The target was the isopropylmalate isomerase large subunit from Lentisphaera, or possibly one domain of it: MTINFNGKAMSFDSALSIAELLAYVEVDSQRMGIALCLNLEVLPKETWDNTLLSDQDRIDLVVAAPGG

The starting binder was a nanobody (VHH): QVQLQESGGGLVQAGGSLRLSCAASRSLSSFLLFNWYRQPPGMQRELVATIFKSGATAYADSVKGRFTISRDRARNTVYLQMNSLKPEDTGVYYCNAVEKRPGTFIFDHYWGQGTQVTVSS

This is the structural model for those sequences.
């Protein structure tokens, strides 16, 4: 499985959840204004634990200004 | 709170094999993923392999095909099987566990003390 995370290709031998990906890339969720898009659609945080990634998925993580 | 203890390091000749172990003080199911990192002499620590709670794995390009990360949930232990070892694989190997706090996306990291691996030519 290969995904695109913020423009960077990443490969795994099987499916991951969004939460697993965020732990892997060490996202600091204490930062305010973190938003996540899956294939150009915003994913609400409450869905991140249960959303599985598929091959060729595009994930964009946007970090808001320093108040985050 | 959480203790990780690495073992299995040592001196080995190039082409040889070692298996590293990382014993956790809690059930492996408590963690979202485990990493093996290594720190070569005089260099920055680098990620080597990851095993996720789901069972998925990822490897650094430099070790693909030679190293295998695995786990034994009954023994609360994560392993790194290192085959076809090269002098470039020399370094201190660290186990790292990542836990997600319930109801949040705050990730806590736990580290072992490291185990030395030395590969002679």
């Amino acid at each position: 499985m290969t995904i695109n995370f913020n423009g960077k290709a990443m490969s795994f031998d099987s499916a991951l959840s969004i939460a697993e990906l965020l732990a892997y890339v060490e996202v600091d969720s204490q930062r305010m204004g973190i938003a996540l898009c899956l294939n150009l659609e915003v994913l609400p945080k409450e869905t991140w634990d249960n959303t599985l990634l598929s091959d060729q998925d595009r994930i964009d993580l946007v970090v808001a200004a320093p108040g985050g | 709170q959480v203790q990780l203890q690495e073992s299995g390091g040592g001196l080995v000749q190039a082409g040889g094999s070692l298996r590293l172990s990382c014993a956790a003080s809690r059930s492996l199911s408590s963690f979202l993923l485990f990493n093996w990192y290594r720190q070569p002499p005089g260099m920055q620590r680098e990620l080597v392999a990851t095993i996720f709670k789901s069972g998925a794995t990822a490897y650094a390009d430099s070790v693909k095909g030679r190293f295998t990360i695995s786990r034994d949930r009954a023994r609360n232990t994560v392993y790194l099987q290192m085959n076809s070892l090269k002098p470039e694989d020399t370094g201190v190997y660290y186990c790292n566990a990542v836990e997600k706090r319930p109801g949040t996306f705050i990730f806590d990291h736990y580290w072992g003390q490291g185990t030395q691996v030395t590969v002679s030519s």

The site combined a helical face (A19, E20, L22, A23, Y24), a strand and loop (S11 to L16), the loop around E26, and a helical patch at K45 and W48 beside D49. The binder's CDR1 lay on the helical face, CDR2 reached from there to the strand and loop, and CDR3 extended to the patch. Numbering is sequential along each chain and follows no antibody scheme. Every structure, gain, loss and neutral result described here was computed rather than measured.

Trial 1 made F52N in CDR2, where the phenylalanine had rested against target F12, L16, E20 and Y24. Predicted affinity decreased sharply, and the starting design was kept. The variant could not be placed reliably, so lost nonpolar contact is only a tentative explanation.

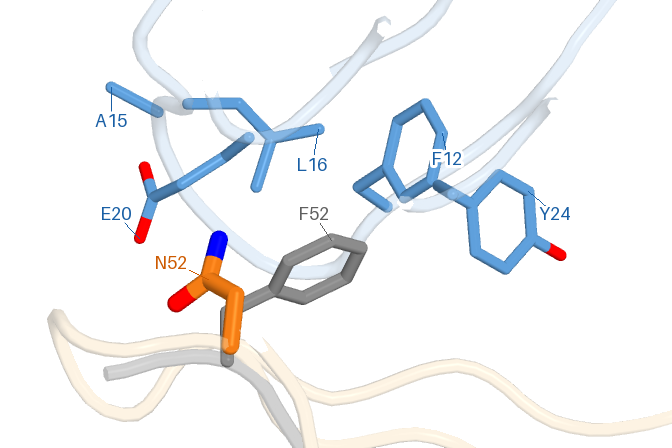
F52N laid onto the earlier pose, with the old side chain gray, the new one orange, and target residues including F12, L16, E20 and Y24 blue. Only one of the repeated predictions is pictured each time, with dashes for its possible hydrogen bonds; only those that persist from model to model count as bonds in the text.

Trial 2 introduced A56D at a CDR2 alanine that touched target S14. The variant scored far below the starting design and was dropped. No dependable binding arrangement emerged, perhaps because a carboxylate was unwelcome near the target's acidic D13.

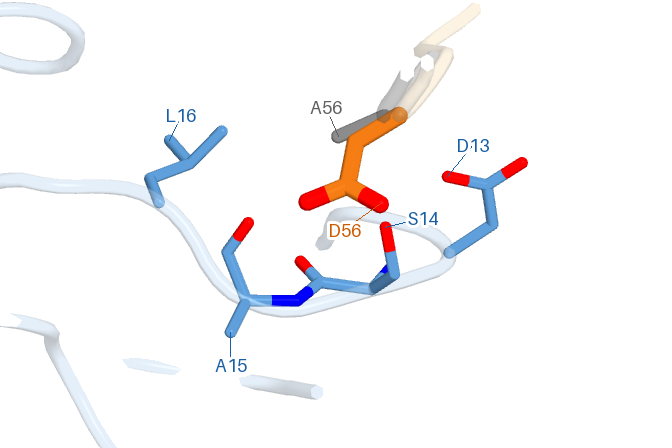
A56D laid onto the earlier pose, beside target D13, S14 and L16.

In trial 3, A56P put proline at the same position next to target S14. Predicted affinity was essentially unchanged, and alanine stayed. Proline touched target S14 and L16, while binder L32 lost contact with target A19. A compact, uncharged ring apparently fitted without a net benefit.

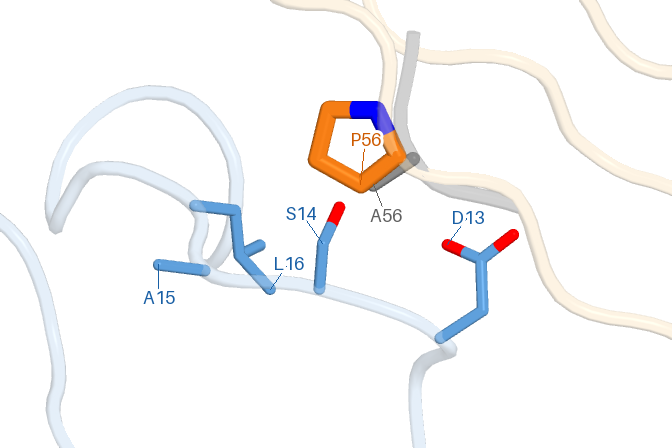
A56P with target D13, S14, A15 and L16.

Trial 4 made T57R in CDR2, where threonine had hydrogen-bonded to target D13 through both backbone and side chain. The variant scored above the start and became the best design so far. Arginine kept the backbone bonds, lay against D13 and formed a salt bridge with it. Its length and positive charge probably suited this acidic loop residue.

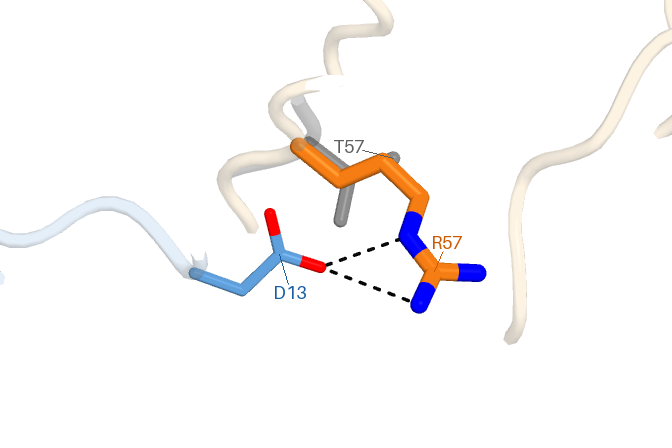
T57R beside target D13.

Trial 5 combined F52R and R57H, replacing the ring on target F12, L16, E20 and Y24 and the arginine paired with D13. A large decrease in predicted affinity followed, and neither mutation was kept. The modelled complex was too uncertain to assign contacts. A charge among nonpolar residues, loss of the salt bridge, or both could have been responsible.

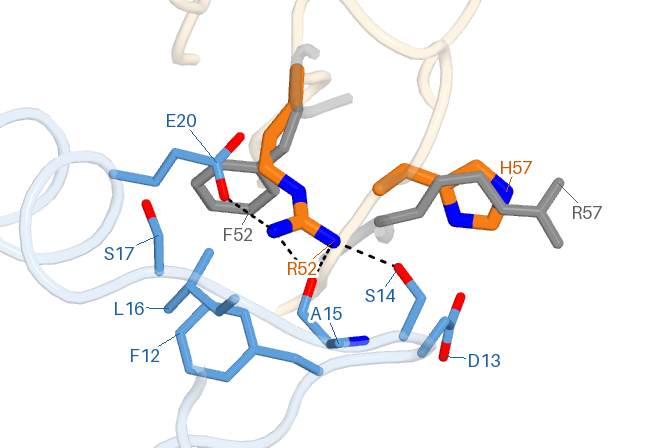
F52R and R57H with target residues including F12, D13, L16 and E20.

Trial 6 paired S54A with R57F. In CDR2, S54 had hydrogen-bonded to target E20 and the backbone of A15, while R57 engaged D13. The pair scored below the best design so far and was set aside. A54 only grazed E20, and F57 kept the backbone bonds and packing at D13 without the salt bridge. Either polar loss may have mattered.

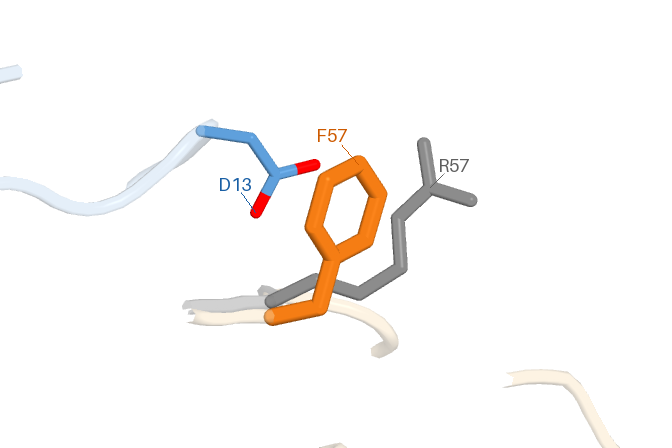
R57F beside target D13.

Trial 7 tested S54D alone, again altering the serine bonded to target A15 and E20. Predicted affinity decreased greatly, so serine remained. No reliable placement was found. Aspartate probably clashed in charge with E20, and it could not donate a hydrogen bond as the hydroxyl had.

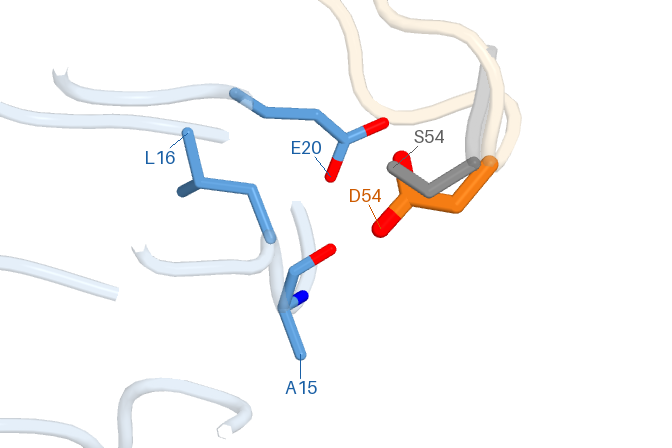
S54D laid onto the earlier pose, near target A15, L16 and E20.

Trial 8 joined F52S, at the ring contacting target F12, L16, E20 and Y24, with I106D, at a CDR3 residue touching Q30. It scored about level with the best design so far and was not adopted. S52 hydrogen-bonded to target E20, and binder A56 gained contact with L16. D106 hydrogen-bonded to target S29 and Q30, though close to the like charge of D28. These new contacts may have offset the missing ring, which was evidently not indispensable.

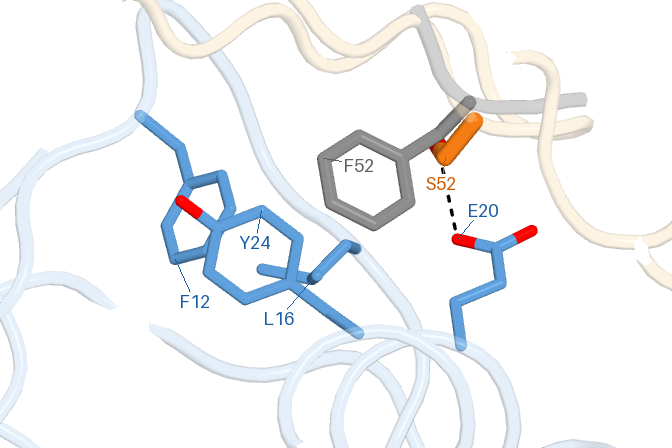
F52S with target F12, L16, E20 and Y24.

Trial 9 made F105W and H109K in CDR3. F105 had nestled among target A19, K45, W48 and D49, with a backbone hydrogen bond to S29, and H109 had touched E26. Predicted affinity held steady, and neither mutation was carried forward. W105 kept those contacts and added target L22, while K109 formed a salt bridge with E26. The added contacts did not explain the neutral result.

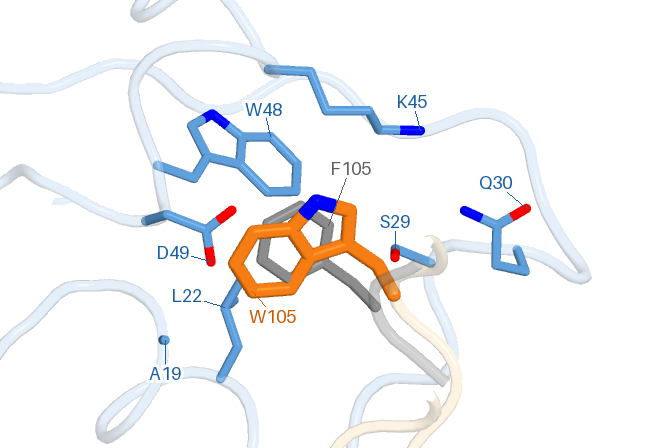
F105W among target residues including A19, L22, K45, W48 and D49.

Trial 10 combined S54N, at the serine bonded to target A15 and E20, with I106V, at the isoleucine against Q30. Predicted affinity decreased, and the pair was discarded. V106 still touched Q30, whereas N54 kept the bond to A15 but lost those to E20. That loss was the likelier cause, although the mutations were not separated.

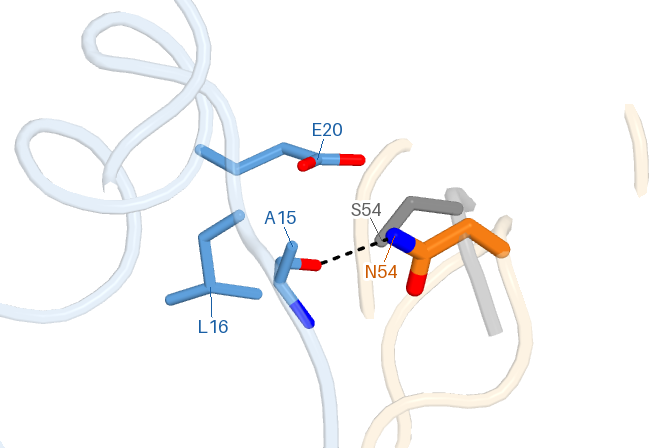
S54N with target A15, L16 and E20.

In trial 11, L32Y replaced a CDR1 leucine lying on target A19 and E20. The variant scored below the best design so far, so leucine stayed. Tyrosine retained those contacts, reached A23 and hydrogen-bonded to D49. These contacts did not account for the decrease, though the ring's bulk may have been awkward against the helix.

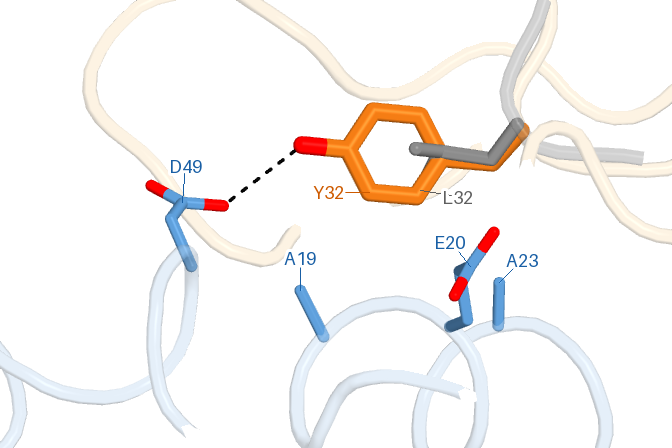
L32Y with target A19, E20, A23 and D49.

Trial 12 made R57Y and F105L, changing the partner of target D13 and the ring among A19, K45, W48 and D49. Predicted affinity decreased steeply, and both were rejected. Y57 lost the salt bridge and the backbone-to-backbone bond with D13. L105 touched S29, K45 and W48 but no longer A19 or D49. Loosening both regions at once plausibly explained the size of the decrease.

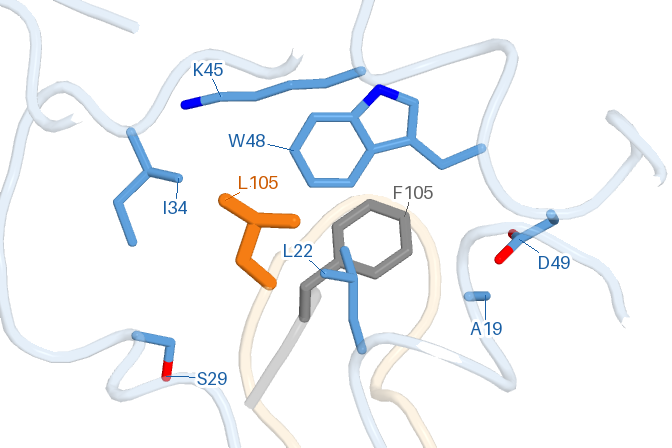
F105L with target residues including A19, S29, K45, W48 and D49.

Trial 13 paired L32I, at the leucine on target A19 and E20, with F107I, at a CDR3 ring on L22 and A23. There was no appreciable change in predicted affinity, and the best design so far stood. I32 added A23, I107 gave up L22, and binder F105 lost target D49. The helix seemed to tolerate these nonpolar exchanges, although opposing effects could have cancelled.

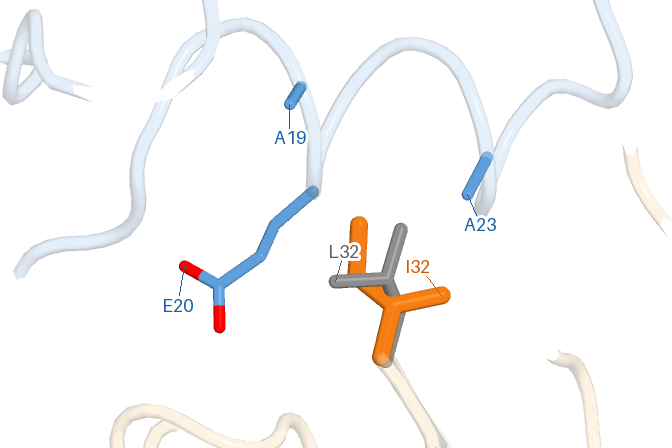
L32I with target A19, E20 and A23.

Trial 14 introduced L32V and F52V. The leucine had contacted target A19 and E20, and the phenylalanine F12, L16, E20 and Y24. Predicted affinity increased, and both valines joined R57 in the best design so far. V32 lay on E20 and A23, V52 lay on L16 and E20, and binder A56 now reached target F12. Compact nonpolar side chains may have let the loops settle more comfortably, but neither mutation could be credited alone.

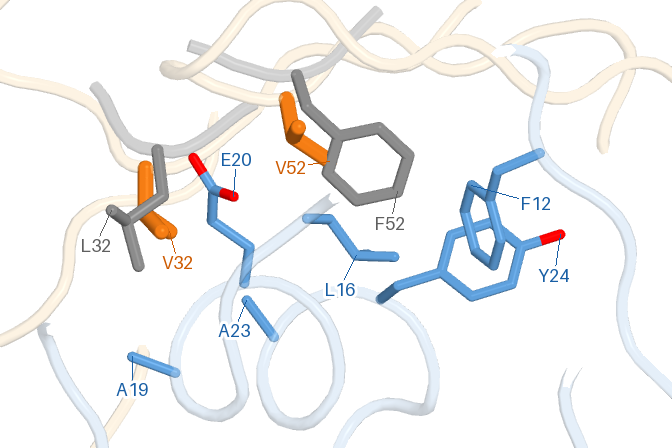
F52V and L32V with target F12, L16, A19, E20, A23 and Y24.

Trial 15 made V32L and I106E. V32 had touched target E20 and A23, while I106 by then had no persistent contact. The variant scored below the best design so far and was dropped. L32 added target A19 as binder K100 lost it, and E106 merely brushed S29. Crowding near A19 or extra negative charge near an acidic surface could each have contributed.

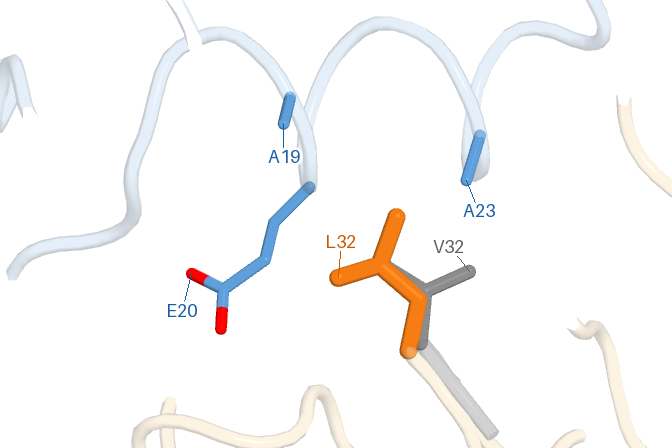
V32L with target A19, E20 and A23.

Trial 16 combined L33M, at a CDR1 leucine on target A23 and Y24, with F105Q, at the ring among A19, K45, W48 and D49. Predicted affinity decreased, and neither was retained. M33 kept its partners, but Q105 touched only S29 and W48. Binder Y37 and H109 also lost target E26, and V52 lost L16. Replacing the broad ring with a polar side chain seemed the likelier cause, though methionine may have contributed.

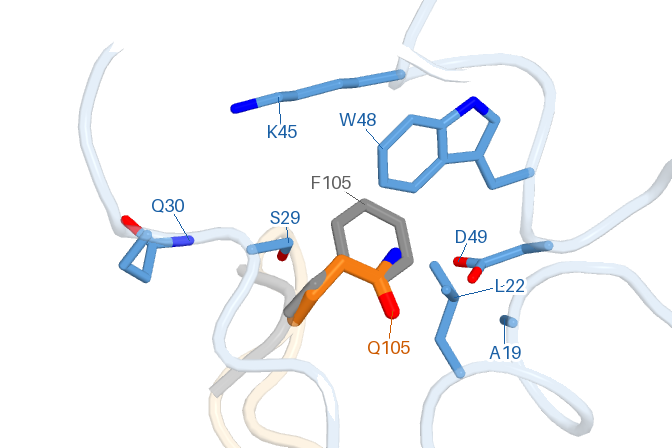
F105Q with target residues including A19, S29, K45, W48 and D49.

Trial 17 tested K53H in CDR2, where the lysine's backbone hydrogen-bonded to target E20. The variant scored about the same as the best design so far, and lysine stayed. Histidine preserved the bond, presumably because it did not depend on the side chain.

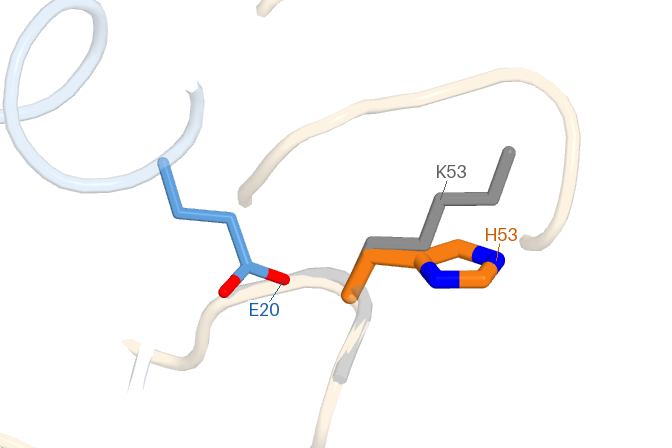
K53H beside target E20.

The overall best design came from trial 14 and carried L32V, F52V and T57R. It scored far above the start, with moderate confidence in its predicted interface: QVQLQESGGGLVQAGGSLRLSCAASRSLSSFVLFNWYRQPPGMQRELVATIVKSGARAYADSVKGRFTISRDRARNTVYLQMNSLKPEDTGVYYCNAVEKRPGTFIFDHYWGQGTQVTVSS

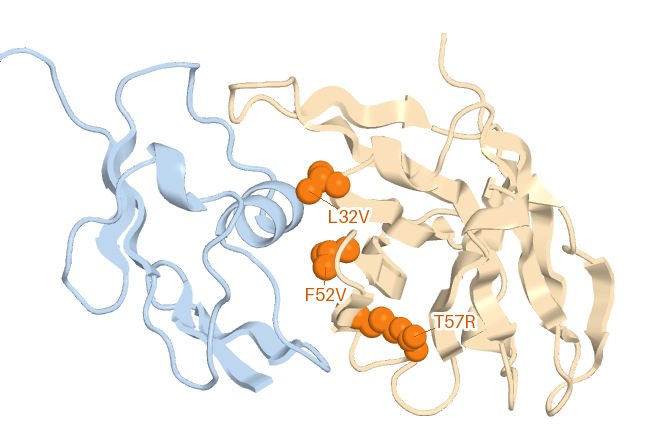
The whole final complex, with the target pale blue, the binder pale orange, and the side chains of V32, V52 and R57 as orange spheres.

Against this target, the predictions favored a CDR2 that complemented the acidic D13 and E20. Arginine at binder position 57 was the only mutation that raised predicted affinity on its own. Its backbone bonds and packing with D13 persisted in the final model, although the salt bridge did not. Position 54 was best served by serine, a small hydrogen-bond donor to E20.

The predictions also favored compact valines together at binder positions 32 and 52, alanine or proline at 56, and an aromatic ring at 105 against target A19, K45, W48 and D49. Binder L33, L47, T50, A58 and F107 covered the helix around target A23 and Y24, while Y37 bonded to E26 and K100 paired with D49, though none of these was tested alone. The single mutations to avoid were aspartate at 54 or 56, asparagine at 52 and tyrosine at 32. Paired mutations argued, less directly, against arginine at 52 and against giving up S54, R57 or the ring at 105.